# A helical minibinder against tryptophan synthase subunit alpha

The target, from Providencia tryptophan synthase subunit alpha: MKITYRHEENQDIIELAYTILEKDNLRYALESVTRKADVEIKTYGFIFKRTIIIGQPDQIQIAGKALARRYSH

The starting design, a 91-residue minibinder: SPELARREREVEQMLRDAKDDLERFPRLLRRAGESRSERRRLKRRFVEAFDDLVAGISRRLSGARAARHAGRIEAARQGVAAAIRLIDAMD

Predicted structure:
């Protein structure tokens, strides 16, 4: 799984690029993100998926920490 | 309506993604084909992806508008079936 961060003019973005084989692990991580941060989540793709997490910089920092806790291993 | 136009664009993108990914799928096999359990899991995920595609289209369009996409949906179903046959042939 590939994780990237972008800082845009009015919002920050985390992009997750992954495959359908990684879907279950990501589901738990995104539940944690949703619980902890006020962000919008959009998912695209069929086999090769992208999930875009969008929000204000402080909320994206919280989302990033929640993801890091789930994927630090 | 603007809402319906947006839903139509989303369905078109979903079907385009399925077509493109099914054409790229041999690259996924090189990474995932190392054990029987991983191959079984991949087959299950292909079936789930197709079911999710159909459900997503049904949530966005209905009636004649959904029916316009039947050929592309069938092509995606056949592509998934072909992918599953290729995974089976790895044994």
């Amino acid at each position: 799984m590939k994780i990237t961060y972008r800082h845009e003019e009015n919002q920050d973005i985390i992009e997750l690029a992954y495959t359908i084989l990684e879907k279950d692990n990501l589901r738990y991580a995104l539940e944690s993100v949703t619980r902890k941060a006020d962000v919008e989540i959009k998912t695209y793709g069929f086999i090769f998926k992208r999930t875009i997490i969008i929000g204000q910089p402080d909320q994206i920092q919280i989302a990033g920490k929640a993801l890091a806790r789930r994927y630090s291993h | 309506s603007p809402e319906l136009a947006r839903r139509e664009r989303e369905v078109e993108q979903m079907l385009r993604d399925a077509k493109d990914d099914l054409e790229r799928f041999p690259r996924l096999l090189r990474r995932a084909g190392e054990s029987r359990s991983e191959r079984r899991r991949l087959k299950r995920r292909f079936v789930e992806a197709f079911d999710d595609l159909v459900a997503g289209i049904s949530r966005r369009l209905s009636g004649a508008r959904a029916a316009r996409h039947a050929g592309r949906i069938e092509a995606a179903r056949q592509g998934v079936a072909a992918a599953i046959r290729l995974i089976d042939a790895m044994d």

The site combines a target loop, Gly45 through Ile47, which runs into strand residue Phe48, with a neighbouring stretch from Thr19 to Asp24. Binder helix 1 lies along the loop, helix 2 reaches both the loop and its neighbour, and helix 3 touches target Phe46. The structures and effects on binding described here are a prediction model's presumably reasonable guesses, and none has been measured.

## The target loop and Phe48

The starting design is the current lead, and the first variant makes the swap D21V. Binder Asp21, on helix 1, hydrogen-bonds to the backbone of target Phe46, Ile47 and Phe48 while lying against the same residues. After D21V, the binder is predicted to hold the target far more loosely, so Asp21 stays. The variant cannot be placed reliably on the target. Valine has no way to accept hydrogen bonds through its side chain, and the loop backbone probably loses the partner that holds it in register.

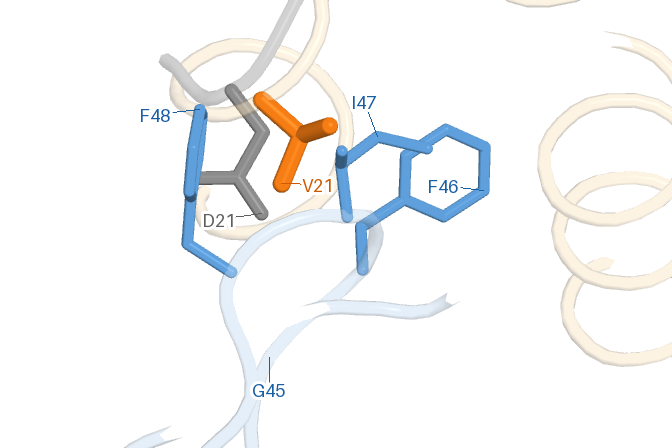
D21V laid onto the earlier design's pose, with the old side chain gray, the new one orange, and target Gly45, Phe46, Ile47 and Phe48 blue. These views use one predicted model apiece and draw its polar contacts as dashes; only those that persist from model to model count as bonds in the text.

L53W replaces a leucine on binder helix 2 that rests against target Phe46. Modelled binding is essentially unaffected, and the swap is not kept. Tryptophan meets the same ring, so there seems to be room for the extra bulk but nothing further for it to grip.

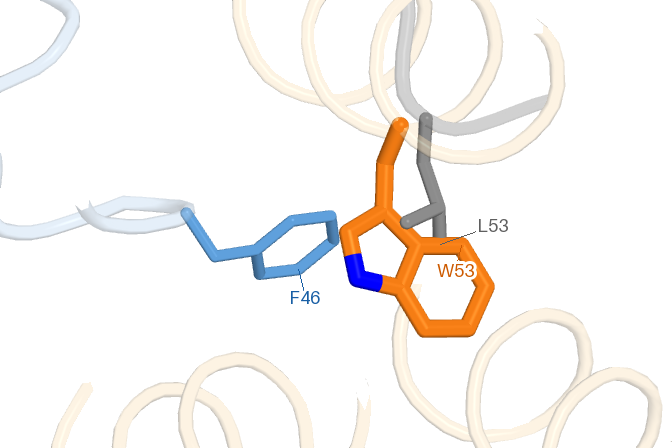
L53W beside target Phe46.

F25V shrinks a helix 1 residue that only grazes target Phe48. Once it is introduced, the computed interaction persists much as before, and the current lead stands. Valine makes no lasting contact with the target. Binder Asp17 also loses its hydrogen bond to target Gly45, and binder Arg41 its packing against target Leu21, apparently at little cost.

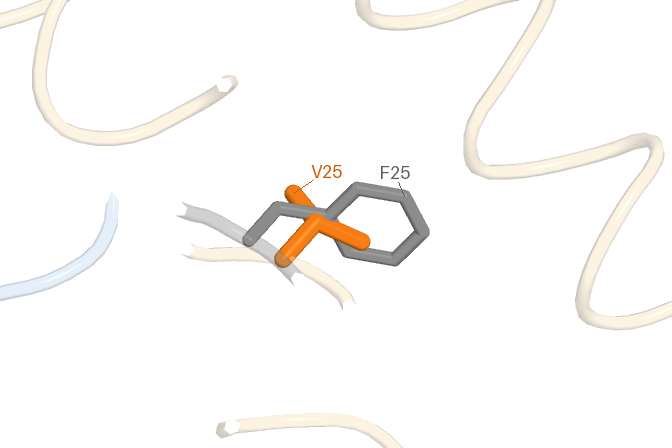
F25V, with no target residue close enough to be drawn.

R24I changes a helix 1 arginine that lies against target Phe48. This swap leaves predicted binding about as it is and is set aside. Isoleucine covers the same ring, which suggests that the arginine contributes through its hydrocarbon stem and that its charge matters little here.

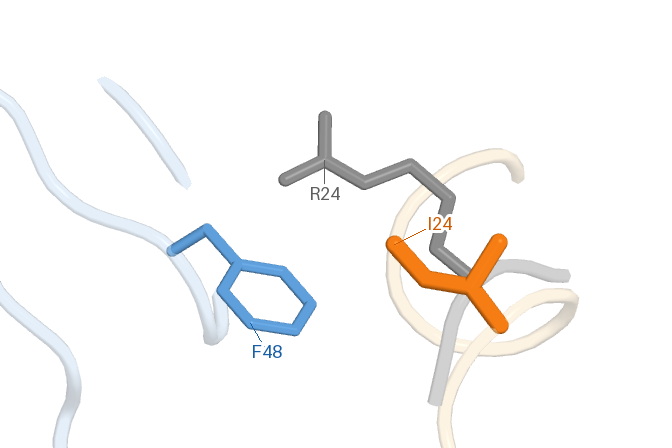
R24I beside target Phe48.

## Between target Ile20 and the loop

R45L alters a helix 2 arginine that leans on target Ile20 and forms a salt bridge with target Asp24. The prediction is a tighter binder, and this variant becomes the current lead. Leu45 gives up the salt bridge but contacts both target Ile20 and Leu21. Covering these aliphatic side chains is probably worth more than an ion pair that must compete with water.

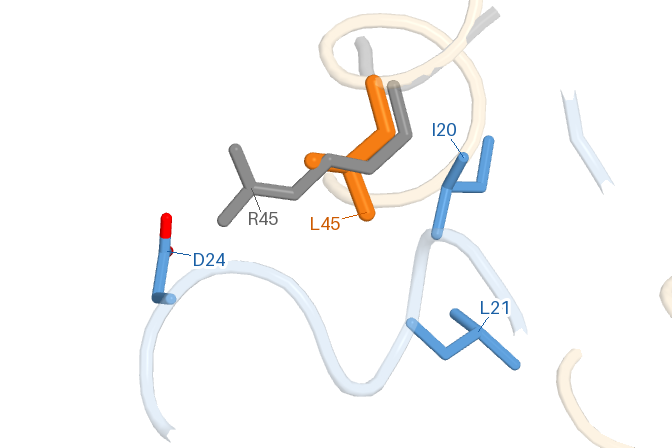
R45L with target Ile20, Leu21 and Asp24.

A18W enlarges a helix 1 alanine that sits against target Phe46. Predicted affinity weakens, so the alanine stays. Trp18 still touches that ring, as binder Met14 and Asp17 now do, and binder Arg31 gains a salt bridge to target Glu22. However, binder Asp21 and Leu22 lose their packing with the ring, and Asp17 its packing with target Gly45. The indole seems to force a poorer seating of the loop.

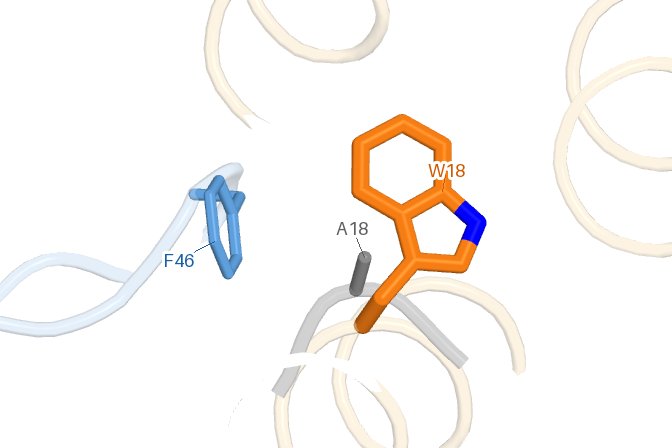
A18W beside target Phe46.

R41N shortens a helix 2 residue that hydrogen-bonds to the backbone of target Leu21. After this swap, the binder is expected to hold on about as tightly as the current lead, which is retained. Asn41 merely brushes target Asp24. Binder Arg44 now forms a salt bridge with that aspartate, while binder Glu48 brings a like charge close to it, so gains and losses may cancel.

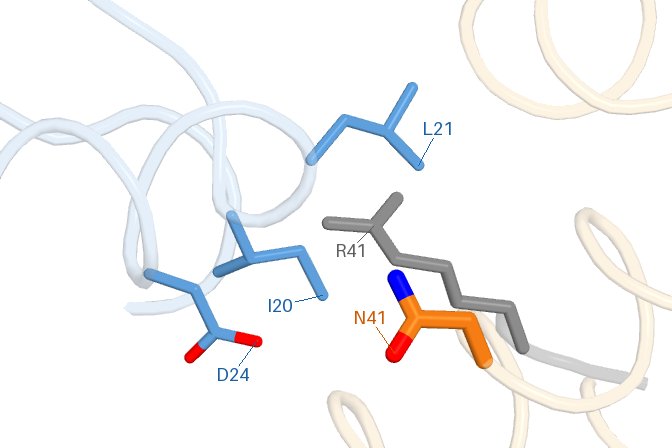
R41N with target Ile20, Leu21 and Asp24.

## Around the target's aromatic rings

L22Y puts a phenol where a helix 1 leucine nestles against target Phe46 and Ile47. Binding suffers in the prediction, and the leucine is kept. Tyr22 holds no consistent contact with the target. A long, rigid ring with a polar tip probably fits this spot less well than a branched aliphatic chain.

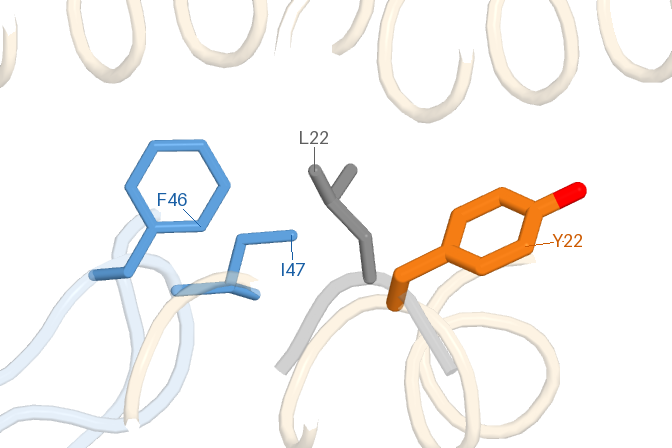
L22Y with target Phe46 and Ile47.

Further along helix 1, L28F changes a leucine that touches target Thr19, Leu21, Ile47 and Phe48. With phenylalanine in place, the modelled interaction is about as strong as before, and the current lead is unchanged. Phe28 keeps only the contact with target Phe48. Packing between the aromatic rings may make up for the narrower footprint.

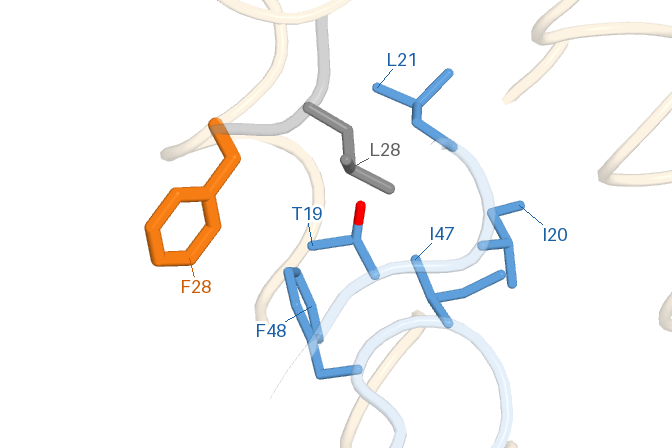
L28F with target Thr19, Ile20, Leu21, Ile47 and Phe48.

A49W replaces a helix 2 alanine whose methyl group meets target Phe46. The swap greatly weakens predicted binding and is dropped. No trustworthy arrangement of the complex emerges, so there are no new contacts to read. The likely explanation is steric: alanine lets the helix approach the loop closely, and an indole would need space that the target occupies.

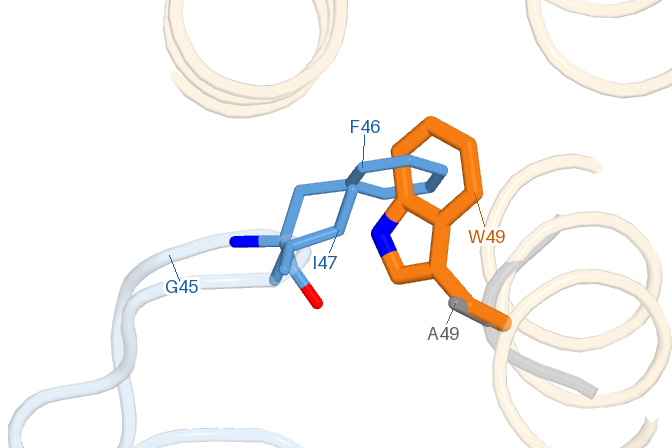
A49W laid onto the earlier design's pose, with target Gly45, Phe46 and Ile47.

L22F returns to the binder leucine that contacts target Phe46 and Ile47, this time with a ring lacking the hydroxyl. It is expected to make a looser binder than the current lead, so Leu22 remains. Phe22 only skims target Phe46, although the binder's own Phe46 picks up target Ile20. Since phenylalanine and tyrosine both cost binding in the model, ring size or shape is a likelier problem than polarity.

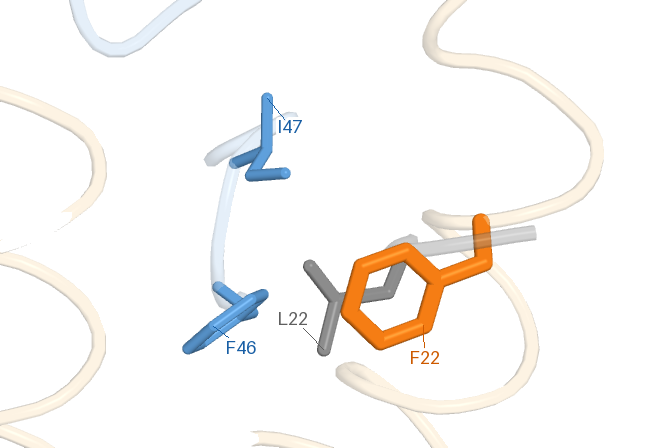
L22F with target Phe46 and Ile47.

V80M lengthens the valine through which binder helix 3 touches target Phe46. Computed affinity falls, and the valine stays. Despite its reach, methionine has no settled contact with the target, while binder Phe46 again gains target Ile20. The compact, branched valine may present a ready-made surface that a flexible chain does not reproduce.

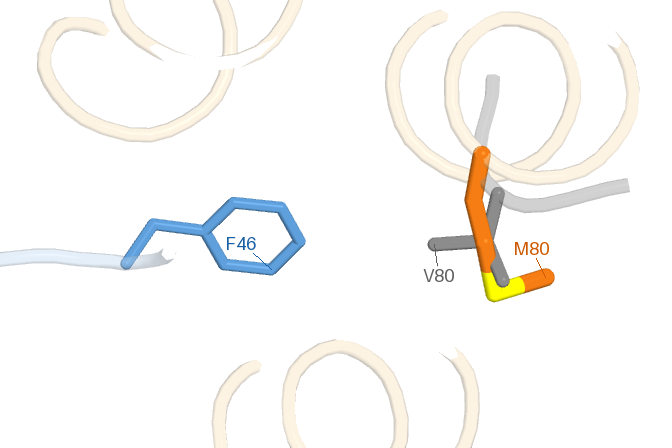
V80M beside target Phe46.

## The target stretch from Thr19 to Glu22

R31E reverses the charge of a helix 1 residue that lightly touches target Thr19, Leu21 and Glu22. After the reversal, the binder is predicted to hold the target about as tightly as before, and the swap is not carried forward. Glu31 still grazes target Thr19 and Leu21. The position seems too peripheral for its charge to matter much.

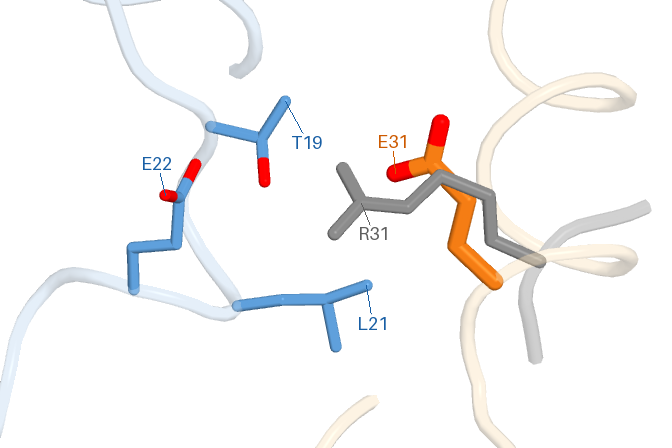
R31E with target Thr19, Leu21 and Glu22.

L28W places an indole where binder Leu28 contacts target Thr19, Leu21, Ile47 and Phe48. Predicted binding improves, making R45L+L28W the current lead. Trp28 lies against target Thr19 and Phe48, and Glu34, in a binder loop, now rests on target Leu21. The larger ring system may span the two strand residues in a way phenylalanine does not, though the new loop contact could also contribute.

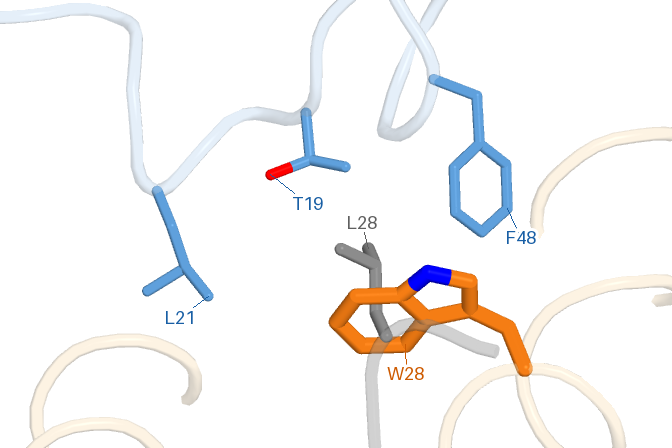
L28W, with the old binder laid onto the new pose, beside target Thr19, Leu21 and Phe48.

L42G removes a helix 2 side chain that sits against target Ile20 and Leu21. Once glycine is introduced, the computed interaction weakens, so Leu42 is retained. Gly42 scarcely reaches target Leu21, and binder Arg41 loses both its hydrogen bond and its packing there. New contacts from binder Leu22, Trp28 and Arg44, to target Ile47, Leu21 and Asp24 respectively, do not compensate. Glycine probably leaves a hydrophobic gap and may also loosen the helix.

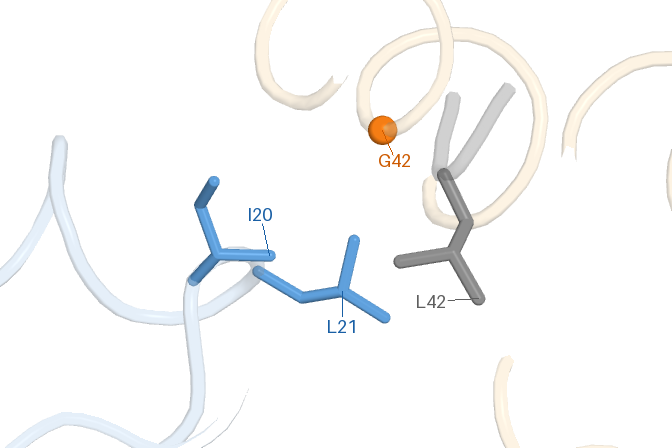
L42G with target Ile20 and Leu21.

## The target's aliphatic side chains

F46L changes the binder's own Phe46, on helix 2, which contacts target Ile47. The swap strengthens modelled binding, and R45L+L28W+F46L becomes the current lead. Leu46 reaches both target Ile20 and Ile47, and binder Leu22 regains contact with Ile47. The smaller, branched side chain plausibly fits between the isoleucines better than a flat ring, letting its neighbours settle.

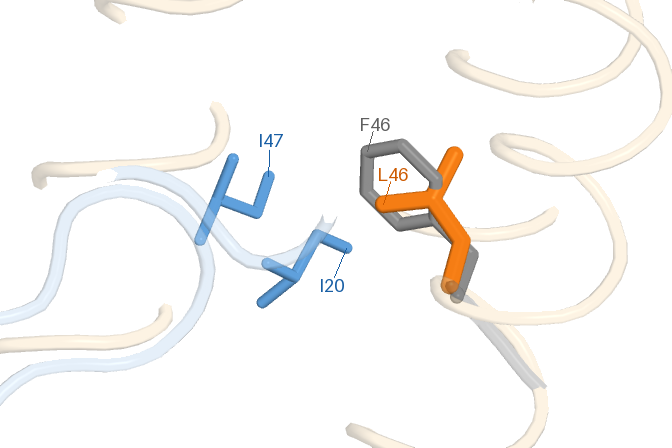
Binder F46L with target Ile20 and Ile47.

E34L takes the charge off the binder loop residue that rests on target Leu21. By prediction, this makes the binder neither appreciably tighter nor looser, and Glu34 stays. Leucine makes the same contact, so the glutamate's methylene groups may already supply what packing this position offers.

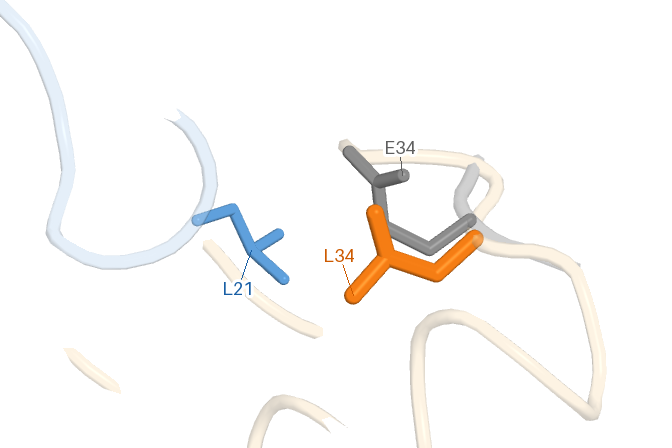
E34L beside target Leu21.

L22Y is now tried with Trp28 and Leu46 present in the binder, where Leu22 again contacts target Phe46 and Ile47. Predicted affinity weakens, and the current lead stands. This time tyrosine keeps both contacts and binder Trp28 gains target Leu21, but binder Val80 loses target Phe46. The variants at position 22 together suggest that a ring fits awkwardly, either losing its own contacts or disturbing a neighbour's.

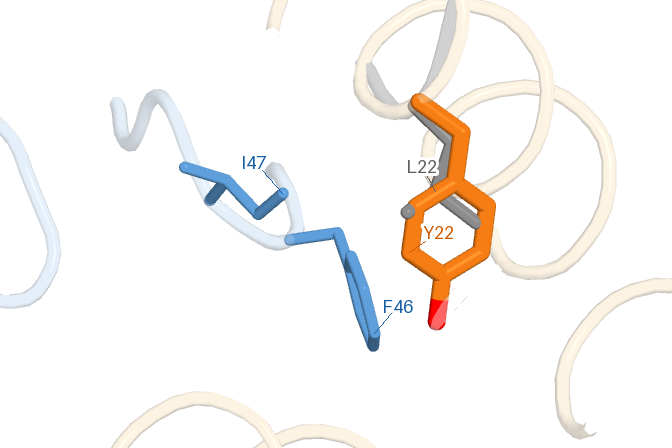
L22Y beside target Phe46 and Ile47.

## The interface as a whole

The best design overall is R45L+L28W+F46L. It is predicted to bind far better than the starting design, and its interface is modelled with confidence.

Its sequence: SPELARREREVEQMLRDAKDDLERFPRWLRRAGESRSERRRLKRLLVEAFDDLVAGISRRLSGARAARHAGRIEAARQGVAAAIRLIDAMD

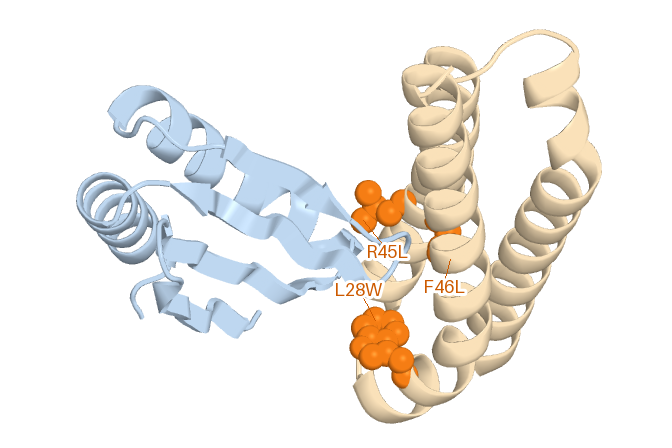
The whole final complex, with the target pale blue, the binder pale orange, and the side chains that differ from the start as orange spheres.

The predictions favor a polar anchor on the target loop, surrounded by closely fitted hydrophobic side chains. The anchor is binder Asp21, which hydrogen-bonds to the backbone from target Phe46 to Phe48, with binder Asp17 bonding to target Gly45 alongside. Around the ring of target Phe46, the binder does best with small alanines at 18 and 49, leucine at 22 and compact valine at 80. Leucines at binder positions 42, 45 and 46 cover the patch formed by target Ile20, Leu21 and Ile47, while tryptophan at 28 spans target Thr19 and Phe48.

Binder positions 24, 25, 31, 34, 41 and 53 each tolerate the one replacement tried, without predicted gain. The models argue against trading the Asp21 carboxylate for a hydrophobic group, crowding positions 18 or 49, putting an aromatic ring at 22, lengthening 80 to methionine, or stripping the side chain from 42. Extra bulk is favored only at 28, and around target Phe46 the predictions prefer a binder that leaves the ring its room.